The target was a DUF3006 domain-containing protein, or possibly one domain of it: MDTDGTGLERGAVVFDSERRKVGEYQDESGPYAVLRPLGGGREWEAEFGQLRVATAEERLSAELRAANERSERRP

The starting binder was a nanobody: EVQLVESGGGLVQAGGSLRLSCAASGFTISGNAVYWYRQAPGKEREWVAAIVLGDRILYADSVKGRFTISRDNSKNTVYLQMNSLKPEDTAVYYCNVFRQRSLYYTVQYWGQGTQVTVSS

Backbone model:
Amino acid sequence: MDTDGTGLERGAVVFDSERRKVGEYQDESGPYAVLRPLGGGREWEAEFGQLRVATAEERLSAELRAANERSERRP
Amino acid sequence: EVQLVESGGGLVQAGGSLRLSCAASGFTISGNAVYWYRQAPGKEREWVAAIVLGDRILYADSVKGRFTISRDNSKNTVYLQMNSLKPEDTAVYYCNVFRQRSLYYTVQYWGQGTQVTVSS
């Protein structure tokens, strides 16, 4: 099994209530989660206690924003 | 009223074991991040272990392999099993809980602490 019943996998989309923004879970650093914007860019550290799973609406909005930004930067 | 009560501390010889409890009342502890910290006299509080989002378990390097965090939802309690205790583990141990009050608001709660003393 790739995942167990604990739920939090690398790439999971979460909401950071301290910073009021959505990010992808990448790694841990001591007691902190390392998060990344969905479109890539500068990571940040967040207290795990400030995190929840993003709602479907929050995830979709963030994914659409990332996709639109990628299109704006066409190669 | 929200309360966290730590218990299970005491005096133990080096190499011994203790099990600490953090009992919550006024809210359900499952689904919330729970941290254990400790503070020795004259030192800064340091993080020890946590059970966090998705029931992910984290340990500080200094306690890995010796300490085990667990949760019993039927008793609304988080435990810290401490084995192979060393004099440097001597400290007041605190539990800290992040509680989600809404989709956009969290609150932290701290217990009163329980003293652990490890004699050589």

Residues are numbered sequentially along each chain, rather than by an antibody scheme. All structures and binding effects here were computed, and however plausible, none was measured.

The site offered both nonpolar and charged surface. The binder's CDR2 met target Leu8, Phe48, Leu51 and Arg52 through Val52, Leu53 and Leu58, while its Arg56 formed a salt bridge with target Glu28. CDR3 lay along target Glu47, Gly49 and Gln50 and reached Phe15, Arg20 and Arg52. Binder Tyr35 and Trp47 rested against target Pro31. Each round made replacements in the binder's parent sequence, the best design up to that point.

## Round 1: positions 52 and 104

Replacing Val52 with Tyr and Tyr104 with Phe was predicted to be very harmful. Val52 had sat against target Phe48, and Tyr104 against target Phe15. The variant could not be placed reliably, so its contacts were unknown. Phe keeps the aromatic ring, making crowding at position 52 a plausible but unconfirmed explanation.

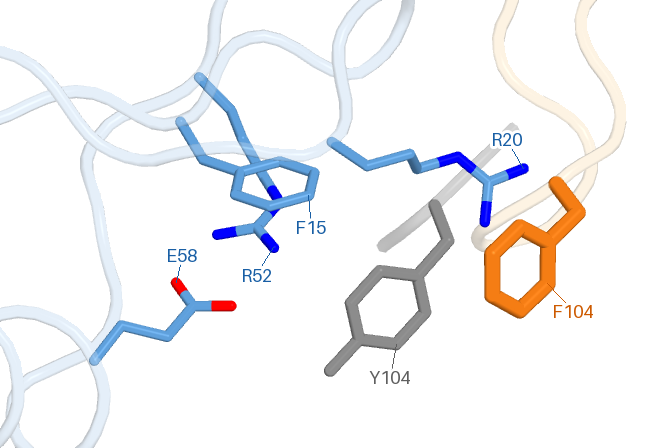
Tyr104 to Phe, overlaid on the parent's pose near target Phe15 and Arg20, with the old side chain gray, the new one orange and target residues blue. Each close-up shows one of several predicted models, with close polar atoms joined by dashes; only those that persist from model to model count as bonds in the text.

## Round 2: positions 58 and 98

Leu58 to Met with Phe98 to Tyr was computed to be unfavorable. Leu58 had touched target Glu28 and Phe48, and Phe98 had covered target Glu47, Gly49 and Gln50. Added flexibility or a poorly accommodated hydroxyl might have mattered, but no dependable pose emerged to distinguish them.

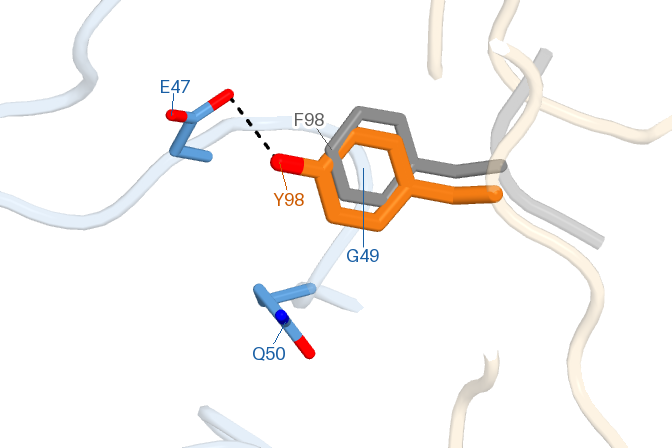
Phe98 to Tyr beside target Glu47, Gly49 and Gln50.

## Round 3: positions 98, 103 and 104

For Phe98 to Leu, Leu103 to Pro and Tyr104 to Met, the predicted effect was strongly negative. The binding geometry became uncertain. Two aromatic contact residues were gone, and proline, which lacks an amide hydrogen and restricts the backbone, may have disrupted Leu103's backbone hydrogen bond to target Arg52.

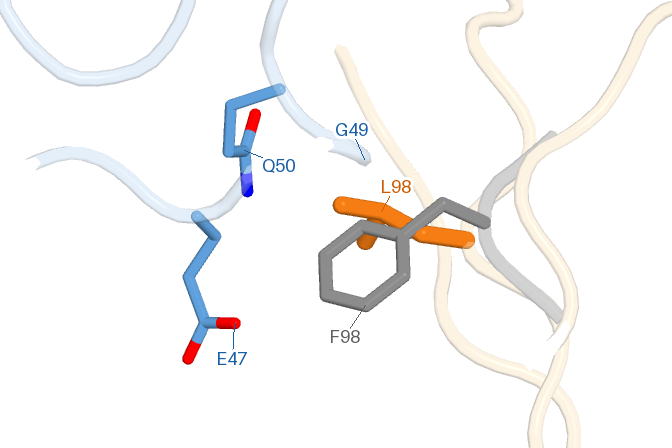
Phe98 to Leu, overlaid on the parent's pose near target Glu47, Gly49 and Gln50.

## Round 4: positions 35, 104 and 106

Tyr35 to Glu, Tyr104 to Ile and Thr106 to Arg together were computed to be highly unfavorable. Tyr35 had hydrogen-bonded to the backbone of target Phe48 and Gly49, and Thr106 had rested on target Gln50. With no trustworthy pose, one could only suspect the two lost rings or the two new charges.

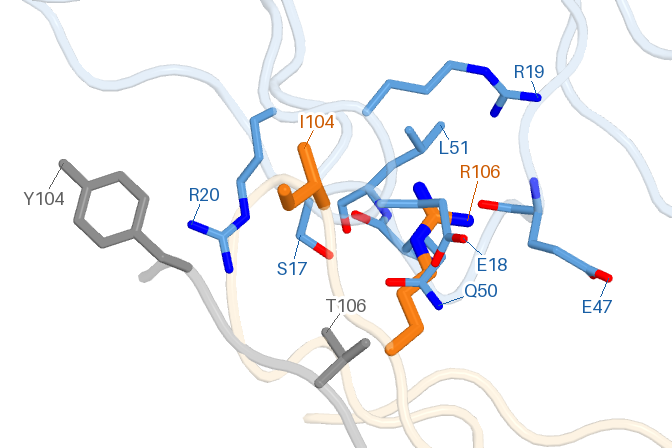
Tyr104 to Ile and Thr106 to Arg, overlaid on the parent's pose near target Ser17, Arg20 and Gln50.

## Round 5: positions 56, 98 and 106

Arg56 to Lys, Phe98 to Trp and Thr106 to Val were jointly predicted to be helpful, and all three entered the parent sequence. Lys56 preserved the salt bridge to target Glu28 and leaned on target Phe48, where Arg had leaned on target Tyr25. Trp98 met the same three target residues as Phe, perhaps covering them better with its broader ring. Val106 only grazed the target. No replacement could be credited alone.

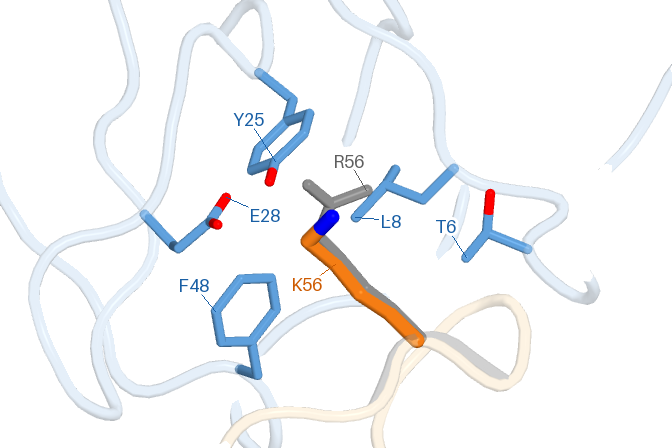
Arg56 to Lys among target Tyr25, Glu28 and Phe48.

## Round 6: positions 98 and 103

The predicted effect of Trp98 to Leu with Leu103 to Ile was sharply negative, and the pose was unresolved. As in round 3, leucine may have been a poor substitute for a flat ring over target Gly49. Ile branches next to the backbone and could also have disturbed the bond to target Arg52.

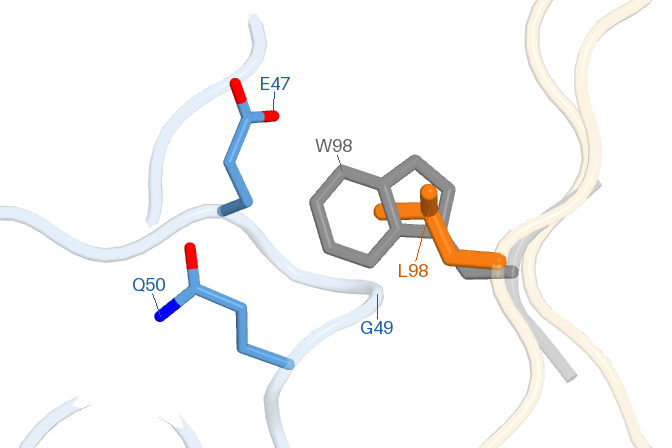
Trp98 to Leu, overlaid on the parent's pose near target Glu47, Gly49 and Gln50.

## Round 7: positions 54 and 106

Gly54 to Leu with Val106 to Thr was predicted to be harmless but no improvement, so neither was kept. Leu54 gained contact with target Gly7, Leu8 and Val53, and binder Lys56 reached target Leu8. However, glycine's backbone hydrogen bond to target Gly7 no longer appeared, possibly offsetting those gains. Thr106, like Val, made only glancing contact.

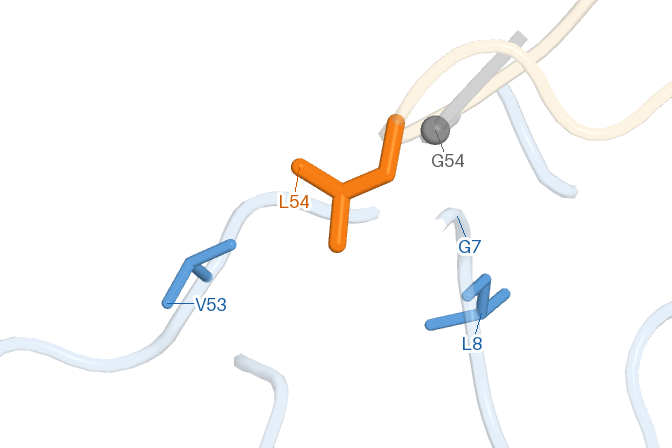
Gly54 to Leu beside target Gly7, Leu8 and Val53.

## Round 8: positions 56, 103 and 106

Lys56 to Arg, Leu103 to Tyr and Val106 to Thr were computed to be strongly unfavorable. No reliable pose was found. Arg56 and Thr106 had both been accommodated in the starting design, so suspicion fell on the bulky Tyr103, which replaced a leucine lying against target Arg52.

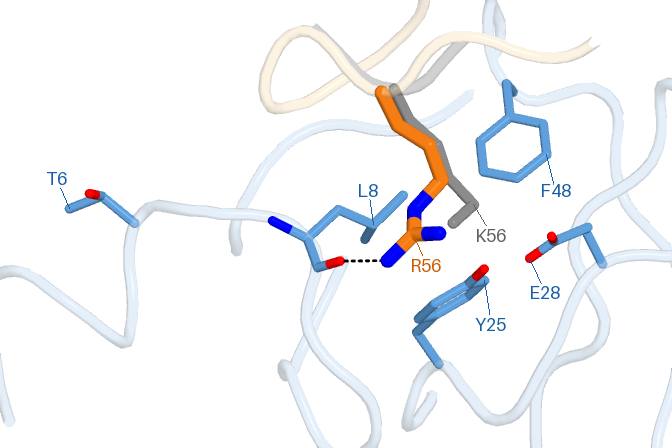
Lys56 to Arg near target Tyr25, Glu28 and Phe48.

## Round 9: positions 35, 53 and 58

Changing Tyr35 to Phe, Leu53 to Ser and Leu58 to Val was predicted to be severely harmful, leaving the binder's placement in doubt. Phe lacked the hydroxyl for bonding to the backbone of target Phe48 and Gly49. Ser offered little to target Leu8 and Leu51, and Val had less reach toward target Phe48. Any of these losses could have contributed.

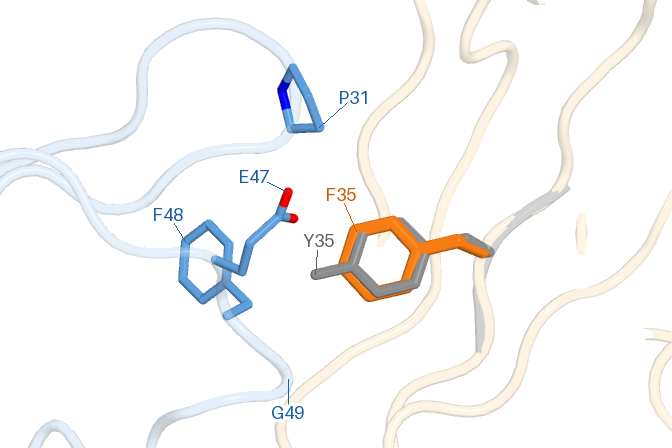
Tyr35 to Phe, overlaid on the parent's pose near target Pro31, Phe48 and Gly49.

## Round 10: positions 55, 56 and 106

Asp55 to Ser, Lys56 to Asn and Val106 to Ser had a large negative predicted effect. The new side chains hydrogen-bonded to the target backbone at Gly7, Leu8 and Gly49, respectively. Yet position 56 lost its salt bridge to target Glu28 and its contact with target Phe48. Exposed hydrogen bonds compete with water and probably could not compensate.

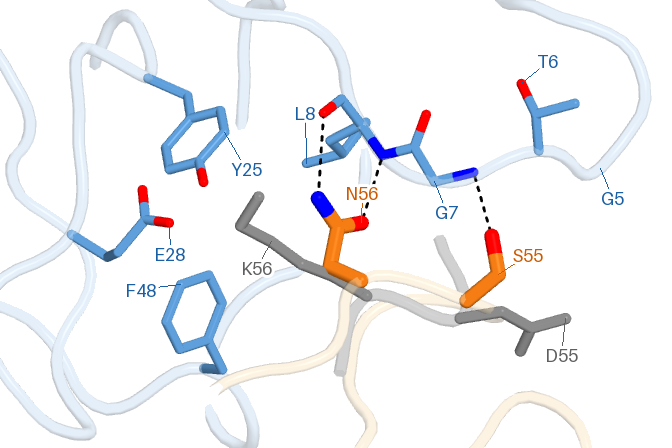
Lys56 to Asn and Asp55 to Ser near target Gly7, Leu8 and Glu28.

## Round 11: positions 53, 54 and 58

The combination of Leu53 to Gln, Gly54 to Asp and Leu58 to Asn was computed to be very unfavorable. It put polar groups where CDR2 had faced target Leu8, Phe48 and Leu51. Shedding water from such groups beside nonpolar surface is costly, a likely explanation, though the pose was too uncertain to check.

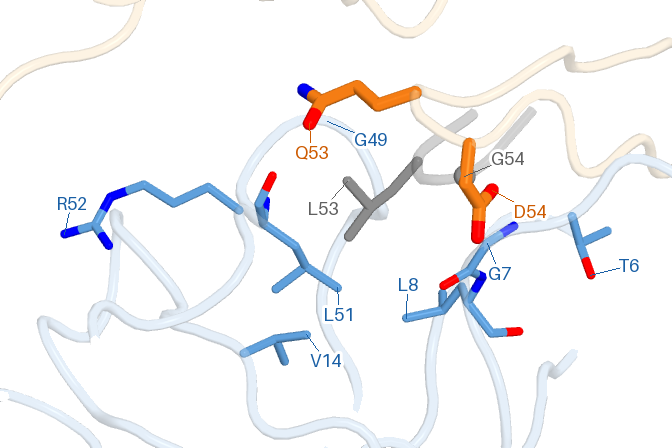
Leu53 to Gln and Gly54 to Asp, overlaid on the parent's pose near target Gly7, Leu8 and Leu51.

## Round 12: positions 54 and 100

For Gly54 to Leu with Gln100 to Arg, the predicted effect was positive, and both joined the parent sequence. Leu54 again met target Gly7, Leu8 and Val53, this time retaining the backbone bond to Gly7. Gln100 had simply rested on target Arg52. Arg100 kept that contact, despite the like charges, and added hydrogen bonds to target Ser17 and the backbone of target Gln50.

Elsewhere, binder Lys56 reached target Leu8, the backbone of binder Leu103 bonded to target Ser17, and binder Val106 settled against target Gln50. Comparison with round 7 suggested that Arg100 mattered, although it was never tried alone.

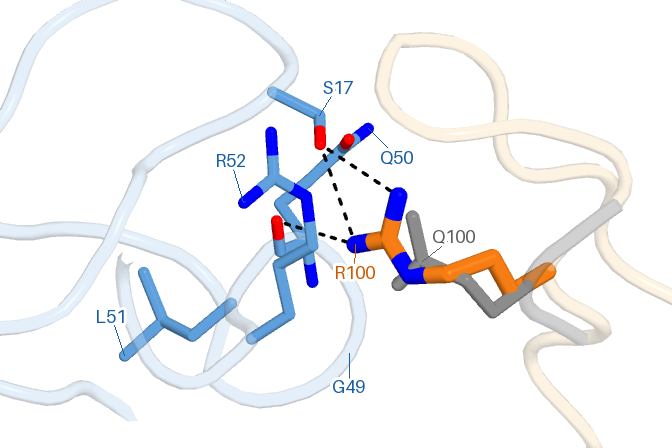
Gln100 to Arg among target Ser17, Gln50 and Arg52.

## Round 13: positions 54 and 56

Leu54 to Ile with Lys56 to Tyr was predicted to be very harmful. Ile54 held no lasting contact with the target, giving up both leucine's packing and the backbone bond. Tyr56 still touched target Leu8, Tyr25 and Phe48, but a hydrogen bond replaced the salt bridge to target Glu28. Both shape and charge may have counted.

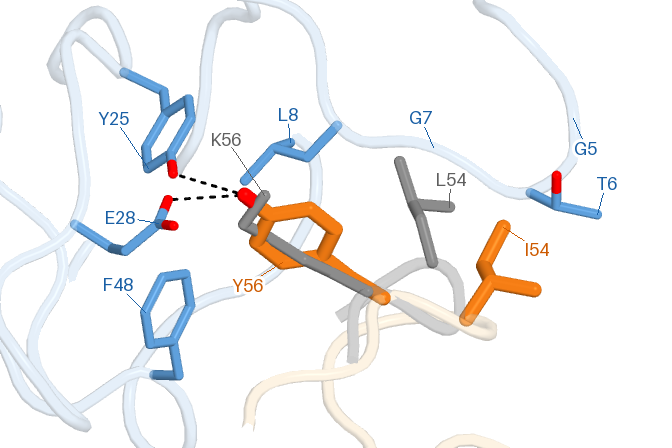
Lys56 to Tyr and Leu54 to Ile near target Gly7, Leu8, Tyr25 and Glu28.

## Round 14: positions 53 and 104

Leu53 to Phe with Tyr104 to Gly was computed to be highly unfavorable. Phe53 extended leucine's contacts to target Val14, Phe48 and Val53, and binder Arg100 gained a bond to the backbone of target Leu51. But Gly104 abandoned target Phe15 and Arg20, and binder Leu103 lost its hold on target Ser17 and Arg52. A loosened CDR3 plausibly outweighed the gains.

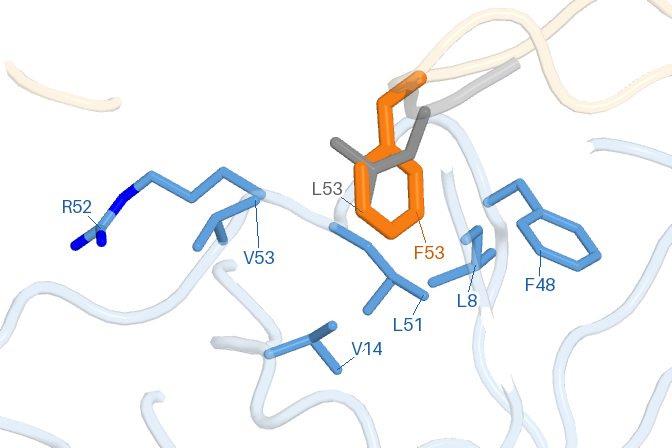
Leu53 to Phe among target Leu8, Val14, Phe48 and Leu51.

## Round 15: positions 54, 100 and 104

Leu54 to Tyr, Arg100 to Asp and Tyr104 to Glu had a strongly negative predicted effect. Tyr54 kept leucine's neighbors but not the backbone bond. Asp100 lost arginine's hydrogen bonds and scarcely reached target Arg52. Glu104 formed a salt bridge with target Arg20 but left target Phe15, and binder Leu103 and Val106 each lost a contact. Matching charges apparently could not replace the original fit.

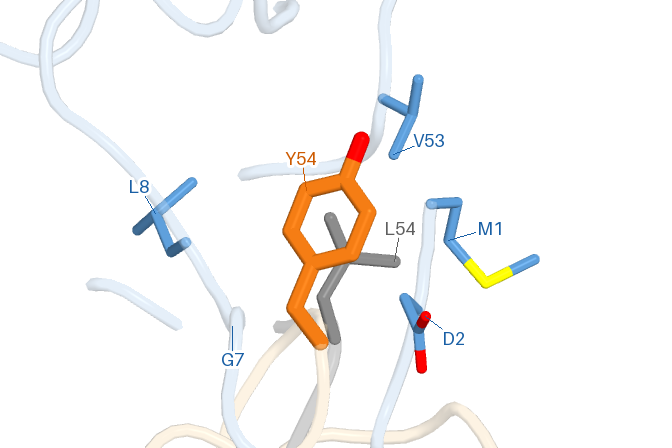
Leu54 to Tyr near target Gly7, Leu8 and Val53.

## Round 16: positions 56 and 98

Returning Lys56 to Arg and Trp98 to Phe was predicted to be harmful. Arg56 retained its bonds to target Tyr25 and Glu28 but no longer lay against Tyr25 or Phe48. Phe98 touched the same residues as Trp, and binder Tyr35 regained target Pro31. This supported the value of Lys56 and Trp98 as a pair without separating them.

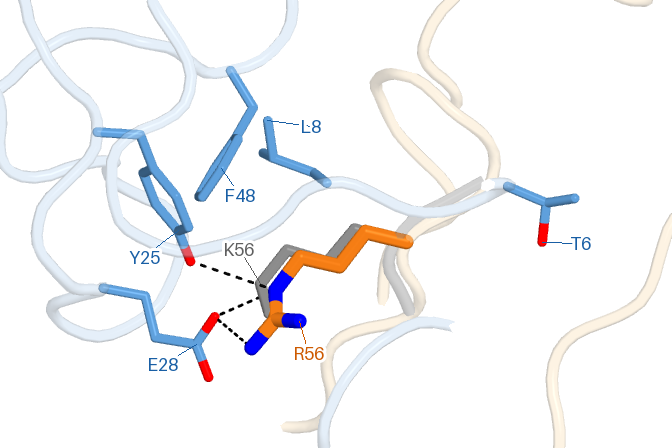
Lys56 to Arg beside target Leu8, Tyr25, Glu28 and Phe48.

## What the target wanted

The best design came from round 12 and carried Leu54, Lys56, Trp98, Arg100 and Val106. It had a confidently modelled interface and was predicted to be far better than the start.

Its sequence was: EVQLVESGGGLVQAGGSLRLSCAASGFTISGNAVYWYRQAPGKEREWVAAIVLLDKILYADSVKGRFTISRDNSKNTVYLQMNSLKPEDTAVYYCNVWRRRSLYYVVQYWGQGTQVTVSS

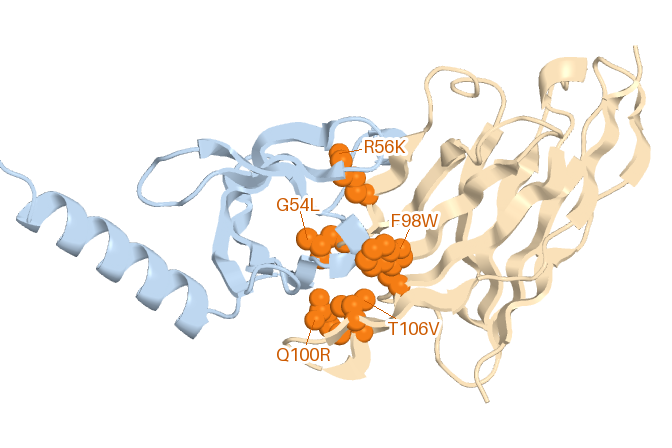
The final complex, with the target pale blue, the binder pale orange and side chains differing from the start as orange spheres.

In CDR2, the predictions favored aliphatic residues, Val52, Leu53, Leu54 and Leu58, against the nonpolar surface around target Leu8 and Phe48, with Lys56 pairing with target Glu28. In CDR3, they favored a broad ring at 98 over target Gly49, a long hydrogen-bond donor at 100 reaching target Ser17 and Gln50, Leu103 against target Arg52, and Tyr104 against target Phe15 and Arg20. Binder Tyr35 supplied hydrogen bonds to the target backbone, while position 106 seemed less demanding.

The predictions disfavored designs that made the CDR2 leucines polar, removed the charge at 56, stripped the rings from 35, 98 or 104, or altered Leu103. Because replacements always came in groups, each of these preferences remained an inference.